# Substitutions in a nanobody designed against a Bacillaceae collagen triple helix repeat-containing protein

The target is a collagen triple helix repeat-containing protein from Bacillaceae, possibly a single domain: MSDSHGSKGSKGSKGSKGSKGSEDCCNCVEGMAEKLEQFKGFYAYIYEEGNKALAQGAIRNVKDNSVLHLERVTKTVFLPGGGLFSNVFTDLYISICSITEFAPLFPVDSVSAEEITNMQNEMQKKLNETRVR

The starting nanobody, numbered sequentially like the target: QVQLVESGGGLVQAGGSLRLSCAASGFTFSNYTMHWYRQAPGKEREWVAAIRSNGSKTHYADSVKGRFTISRDNAKNTVYLQMNSLKPEDTAVYYCNVPLFTKSGILENYWGQGTQVTVSA

Co-folded model of the target and the binder:
Amino acid sequence: MSDSHGSKGSKGSKGSKGSKGSEDCCNCVEGMAEKLEQFKGFYAYIYEEGNKALAQGAIRNVKDNSVLHLERVTKTVFLPGGGLFSNVFTDLYISICSITEFAPLFPVDSVSAEEITNMQNEMQKKLNETRVR
Amino acid sequence: QVQLVESGGGLVQAGGSLRLSCAASGFTFSNYTMHWYRQAPGKEREWVAAIRSNGSKTHYADSVKGRFTISRDNAKNTVYLQMNSLKPEDTAVYYCNVPLFTKSGILENYWGQGTQVTVSA
Repeated sequence: MSDSHGSKGSKGSKGSKGSKGSEDCCNCVEGMAEKLEQFKGFYAYIYEEGNKALAQGAIRNVKDNSVLHLERVTKTVFLPGGGLFSNVFTDLYISICSITEFAPLFPVDSVSAEEITNMQNEMQKKLNETRVR
Repeated sequence: QVQLVESGGGLVQAGGSLRLSCAASGFTFSNYTMHWYRQAPGKEREWVAAIRSNGSKTHYADSVKGRFTISRDNAKNTVYLQMNSLKPEDTAVYYCNVPLFTKSGILENYWGQGTQVTVSA
């Protein structure tokens, strides 16, 4: 797994809204759900929809092999011009079908909640200061 | 700029001990949790241990609990990994790590070059 999240190249994920239901895309979901469950309690990078978005948060659980629940989340959207936009969430629910890859990092309990919150607040402050608004 | 430099690896017989060190610079070391990871040949990098910024709490992967001890010296900006009762399956490159937010707003892992630990049967 790459440690860098620089330009992932436009591994042009074919439209994530492809022919849902013509092939059972839920079969690929079972393998991803199993892997995510193995890292319950880990802070992780979760990339979505051909790496158009990155969610960074703690894996809380996987519901019905279809929905990933993350806590303490920073979600970043990569914009077509090379910019980005980030928001923080206490809880985020992600369709596992939309996940293209994930990378577990560390057990969330190994880092204090304050440390994570401080990093998120500093990131949000920097993004707000650099926006043209 | 963040720099992490590991040292103390080497060849040791099963049952032996080694102490790894990681010298850190380029960030306020005393504010952050420090981690050790390892990567055996042909395997994914795996998390091994962590120590909170004030040294008050430590956490370990199940495979090393009771054998490895992580510690830190904030005055020297150094984190240590004392490895006892070493087994051949502990053979790996060991990496020091700190995750920090970058200017891009993404939490980014910073790694050292790694130090090789080889445990012979």

All structures and outcomes are computed rather than measured, with each effect inferred by comparing predicted interfaces.

(1) The first variant combines p.Arg52Lys and p.Pro99Phe. In the binder's CDR2, Arg52 hydrogen-bonds to the backbone of target Asp109 and Ser110 and lies against Ser110, Val111 and Ser112, while Pro99 in CDR3 rests on target Phe106. The variant ranks worse than the starting design. No reliable pose emerges. Lysine may not reproduce arginine's hydrogen bonds, or phenylalanine may be too bulky.

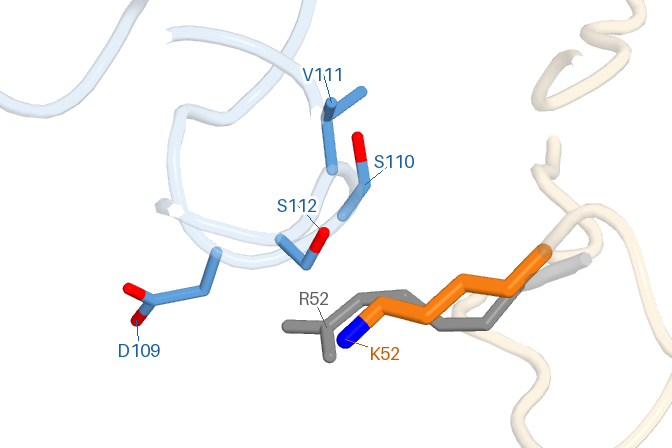
p.Arg52Lys beside target residues 109–112, with the old side chain gray, the new one orange and the target blue. Dashes in these pictures mark polar contacts in a single prediction; only those that persist from model to model count as bonds in the text.

(2) Binder Asn31 in CDR1 grazes target Glu115, and Asn109 in CDR3 grazes target Tyr45 and Leu105. With p.Asn31Ser and p.Asn109Asp, the design ranks better and becomes the current lead. Ser31 remains peripheral and binder Asp109 has no stable contact, so neither explains the gain. The pose shifts: binder Leu100 replaces Phe101 against target Met119, and binder Leu107 leaves target Tyr43 and Tyr45.

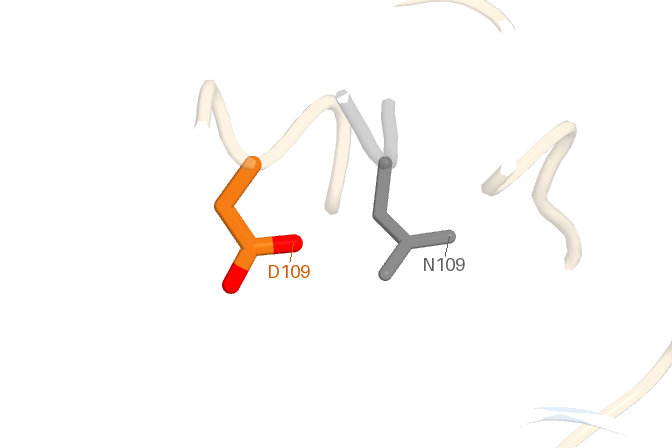
p.Asn109Asp, with the old binder overlaid on the new pose and no target residue near enough to draw.

(3) Here p.Arg52Lys accompanies p.Gly105Ser. Binder Arg52 holds the backbone of target Asp109 and Ser110, whereas Gly105 in CDR3 only brushes target Met123. The pair ranks far worse. The model cannot place the binder reliably. Lysine's recurrence suggests that positive charge alone is insufficient at position 52, though serine may contribute.

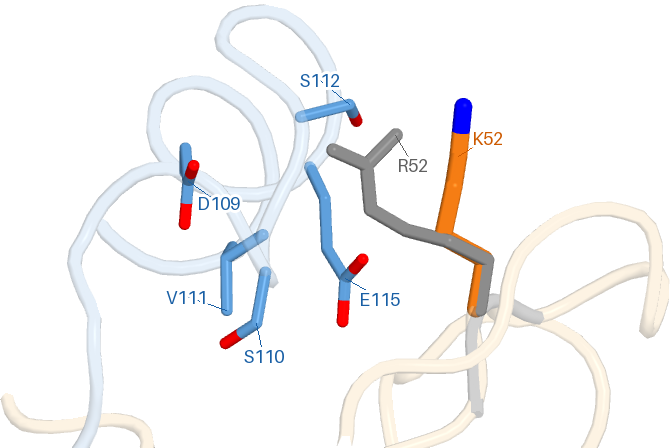
p.Arg52Lys overlaid on the earlier pose, near target residues 109–112 and Glu115.

(4) Both p.Arg52Ser and p.His59Leu alter CDR2, where Arg52 bonds to the target backbone and His59 leans on target Ser110. This variant ranks far worse, with an uncertain pose. Serine is probably too short to replace arginine, and leucine offers this polar patch no side-chain hydrogen bond.

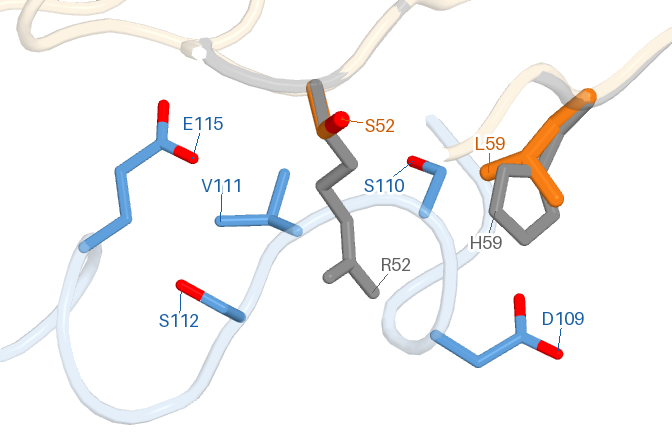
p.Arg52Ser and p.His59Leu overlaid on the earlier pose, near target residues 109–112 and Glu115.

(5) CDR3 receives p.Phe101Val, p.Gly105Arg and p.Leu107Phe. Binder Phe101 and Gly105 skim target Lys126 and Met123, respectively, and Leu107 sits against target Tyr47. The result ranks far worse than the current lead. Without a dependable pose, contacts cannot identify the cause.

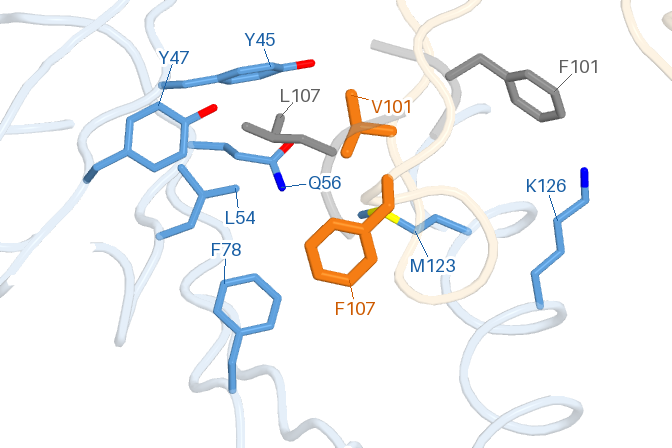
p.Phe101Val and p.Leu107Phe overlaid on the earlier pose, with target residues including Tyr47, Gln56 and Lys126.

(6) The substitutions p.Tyr32Arg, p.Arg52Thr and p.Leu107Trp span all three CDRs. The original residues contact target Met119, the Asp109–Ser112 stretch and Tyr47, respectively. Together the changes rank far worse, and no placement is convincing. Disturbing three contact sites at once may be too much.

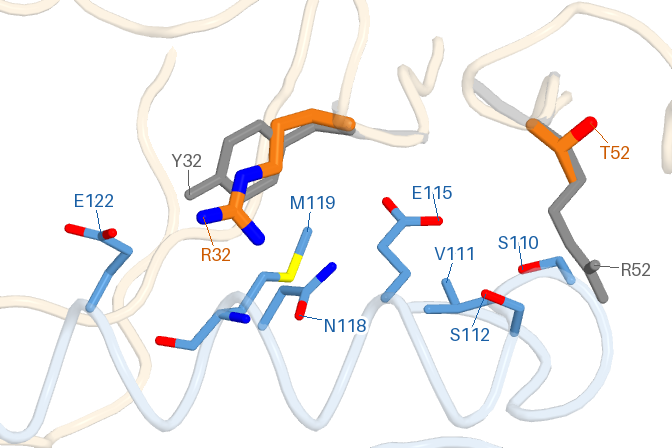
p.Arg52Thr and p.Tyr32Arg overlaid on the earlier pose, near target Ser110, Glu115, Met119 and Glu122.

(7) Next, p.Arg52Phe and p.Leu107Ile replace the arginine bonded to the target backbone and the leucine against target Tyr47. The design ranks far worse. Its pose is unresolved. Phenylalanine cannot donate arginine's hydrogen bonds, a plausible cause, although isoleucine's branching may also matter.

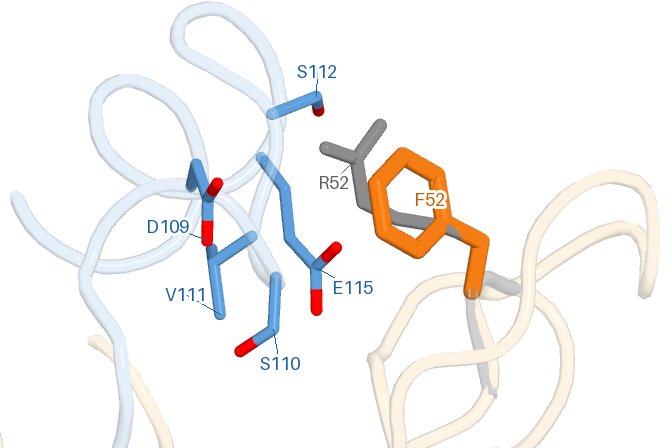
p.Arg52Phe overlaid on the earlier pose, beside target residues 109–112 and Glu115.

(8) This variant carries p.Phe101Val, p.Thr102Ala and p.Ser104Thr in CDR3. Binder Phe101 and Ser104 just reach target Lys126, and Thr102 has no consistent partner. It ranks better, and all three substitutions enter the current lead. Val101 nestles against the target helix at Met119, Glu122, Met123 and Lys126, with a backbone hydrogen bond to Lys126. Ala102 and Thr104 only brush target Lys126 and Leu127, respectively. Binder Leu107 gains packing on target Tyr43 and backbone hydrogen bonds to Tyr45 and Gln56, while binder Arg52 and Leu100 lose target Val111 and Met119. The compact valine may seat the loop more closely, but it is not isolated here and was also present in variant 5.

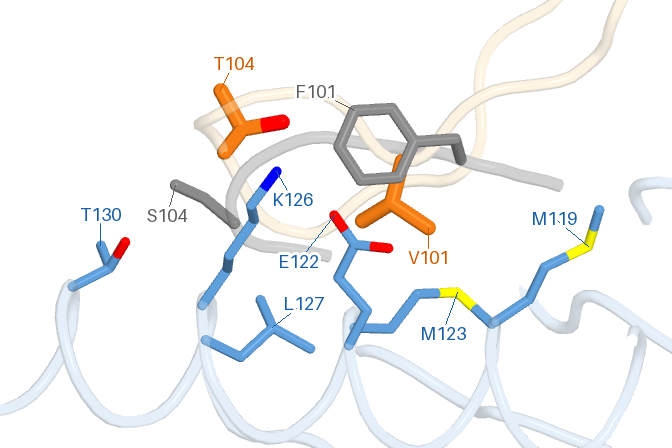
p.Phe101Val and p.Ser104Thr beside target Met119, Glu122, Met123, Lys126 and Leu127.

(9) The substitutions p.Val101Phe, p.Thr104Ser and p.Asp109Asn restore starting residues. Binder Val101 lies along the target helix, Thr104 grazes target Leu127, and binder Asp109 now packs on target Leu105 and makes a backbone hydrogen bond to Tyr45. The combination ranks far worse. Phe101 contacts target Met119 and Gln120 but misses Lys126, and Asn109 keeps only faint contacts. A salt bridge from binder Glu44 to target Lys35 also disappears. New backbone hydrogen bonds, from binder Ser104 and Gly105 to target Ser86 and Gln56, apparently do not compensate.

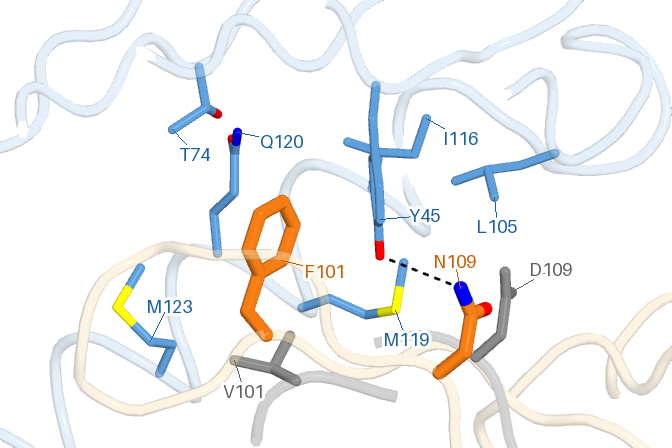
p.Val101Phe and p.Asp109Asn, with target residues including Tyr45, Leu105, Met119 and Gln120.

(10) Alone, p.Arg52Tyr replaces the side chain that bonds to the backbone of target Asp109 and Ser110 and touches Ser112. It ranks far worse, leaving no trustworthy pose. This isolates the importance of Arg52. Its long reach and multi-donor guanidinium probably suit the backbone carbonyls in a way no tested replacement does.

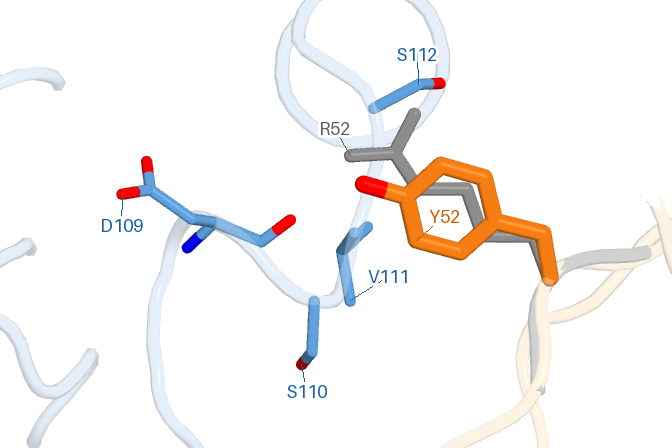
p.Arg52Tyr overlaid on the earlier pose, beside target residues 109–112.

(11) The single substitution p.Pro99Leu changes a CDR3 residue that packs only on target Phe106. The variant ranks better and takes over as the current lead. Leu99 keeps Phe106 and adds target Tyr43, Tyr45 and Met119, probably filling a hydrophobic space between the strands and helix. Binder Tyr32 and Asp109 gain hydrogen bonds to target Glu122 and Tyr45, respectively. The gain comes despite the loss of the Glu44 salt bridge and of binder Leu107's contacts with target Tyr43 and Tyr45.

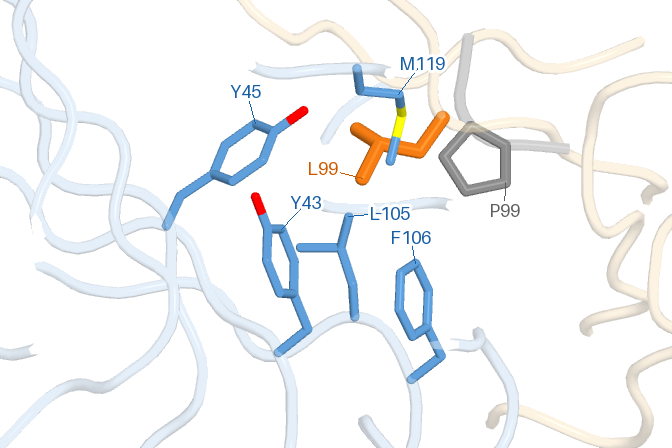
p.Pro99Leu among target Tyr43, Tyr45, Leu105, Phe106 and Met119.

(12) Binder Gly105 lightly touches target Met123, Lys126 and Leu127. With p.Gly105Arg, the design ranks about the same, and the current lead stands. Arg105 lies along target Lys126, Leu127 and Thr130, hydrogen-bonding to Thr130. However, binder Val101 loses target Lys126 and Leu99 loses target Tyr45, so gains and losses may cancel.

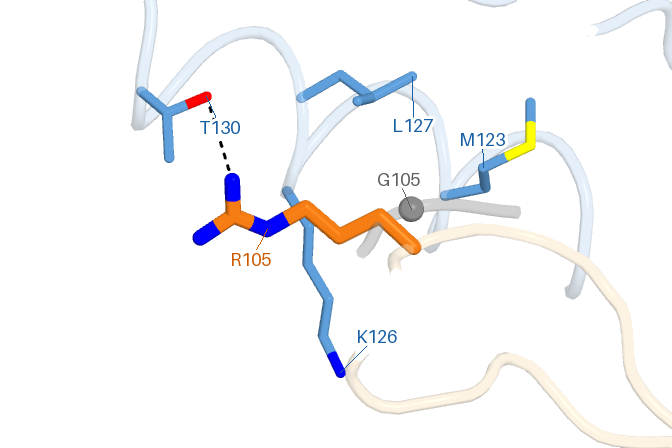
p.Gly105Arg beside target Met123, Lys126, Leu127 and Thr130.

(13) The pair p.Leu99Ile and p.Leu107Ser alters two binder leucines that touch target Met119. Leu99 also meets target Tyr43, Tyr45 and Phe106, and Leu107 makes a backbone hydrogen bond to target Gln56. This design ranks far worse and has no credible pose. Isoleucine may fit the aromatic patch poorly, or serine may remove needed hydrophobic packing.

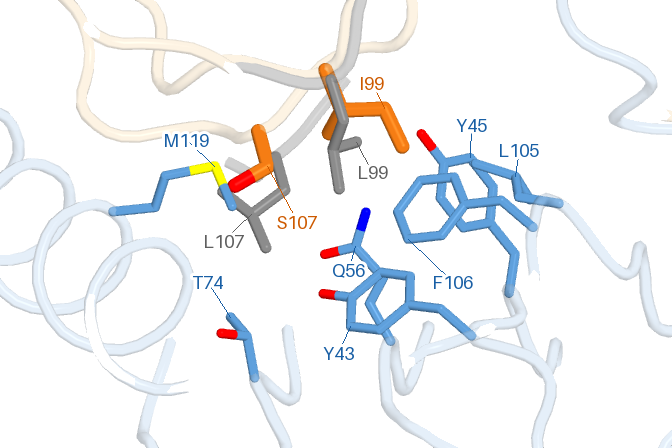
p.Leu107Ser and p.Leu99Ile overlaid on the earlier pose, near target Tyr43, Tyr45, Gln56, Phe106 and Met119.

(14) Now p.Gly105Arg joins p.Leu107Phe, replacing the glycine that skims the target helix and the leucine at target Gln56 and Met119. The variant ranks level with the current lead and is not kept. Arg105 again bonds to target Thr130 and also contacts target Leu84, which binder Ile106 loses. Phe107 preserves the Gln56 backbone bond and covers target Thr74, Met119, Gln120 and Met123. The site apparently accepts a larger hydrophobe without rewarding it. Variant 5 also had Val101, Arg105 and Phe107, so tolerance seems to depend on the surrounding loop.

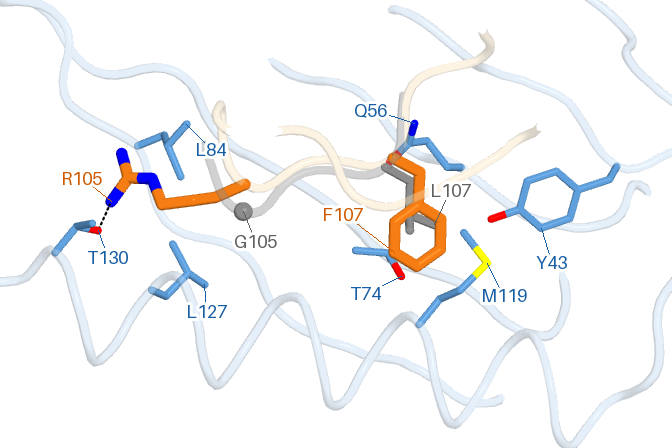
p.Leu107Phe and p.Gly105Arg, with target residues including Gln56, Leu84, Met119 and Thr130.

(15) The same glycine and leucine, at the target helix and Gln56, receive p.Gly105Arg and p.Leu107Lys. The outcome ranks far worse. Neither new residue holds a stable contact, and the pose shifts: binder Tyr32 leaves target Met119 and Glu122, while binder Trp47 meets target Phe42. Because Arg105 alone is neutral, Lys107 is implicated, probably by bringing charge to a hydrophobic site.

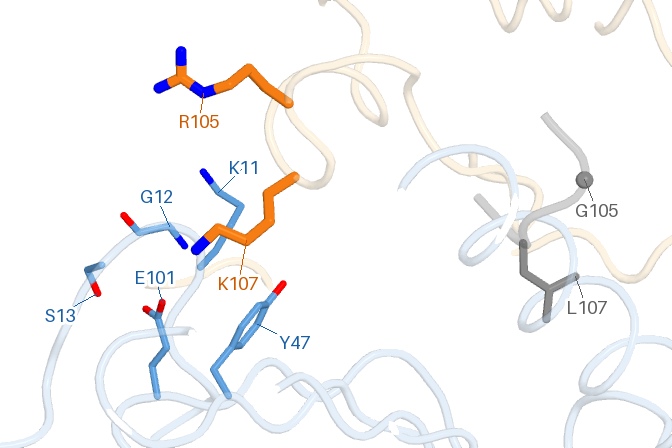
p.Leu107Lys and p.Gly105Arg, with the old binder overlaid on the new pose near target Lys11, Gly12, Ser13, Tyr47 and Glu101.

Variant 11 is best overall and ranks far better than the starting design, with a confidently predicted interface. It carries p.Asn31Ser, p.Pro99Leu, p.Phe101Val, p.Thr102Ala, p.Ser104Thr and p.Asn109Asp.

Final sequence: QVQLVESGGGLVQAGGSLRLSCAASGFTFSSYTMHWYRQAPGKEREWVAAIRSNGSKTHYADSVKGRFTISRDNAKNTVYLQMNSLKPEDTAVYYCNVLLVAKTGILEDYWGQGTQVTVSA

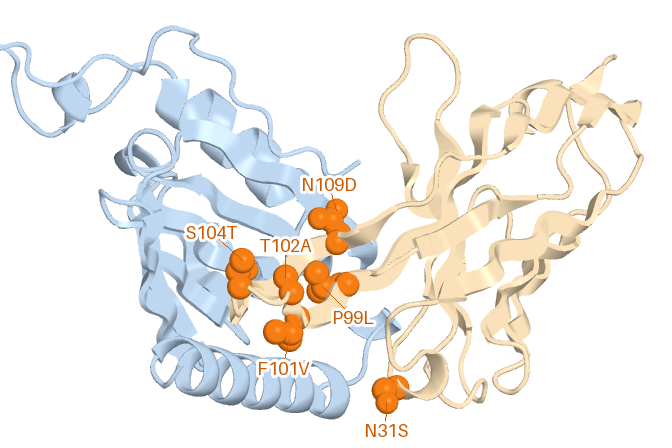
The final complex, with the target pale blue, the binder pale orange and the changed side chains as orange spheres.

Against this target, the predictions favor arginine at binder position 52 to hold the backbone of target Asp109 and Ser110, and leucine at 99 to span target Tyr43, Tyr45, Phe106 and Met119. They favor a hydrophobe at 107, either leucine or, in the final loop, phenylalanine. Valine at 101 against the helix and aspartate at 109 beside target Tyr45 are also favored, though neither is tested alone.

The modelled interface further relies on binder Tyr32 at target Met119 and Glu122, Thr33 at target Glu115, and His59 at target Asp109. Binder His35, Tyr37 and Trp47 cover target Leu105–Pro107. The predictions argue against replacing Arg52, placing lysine at 107 or, less certainly, shrinking 107 to serine. Extra contacts from arginine at 105 bring no predicted benefit.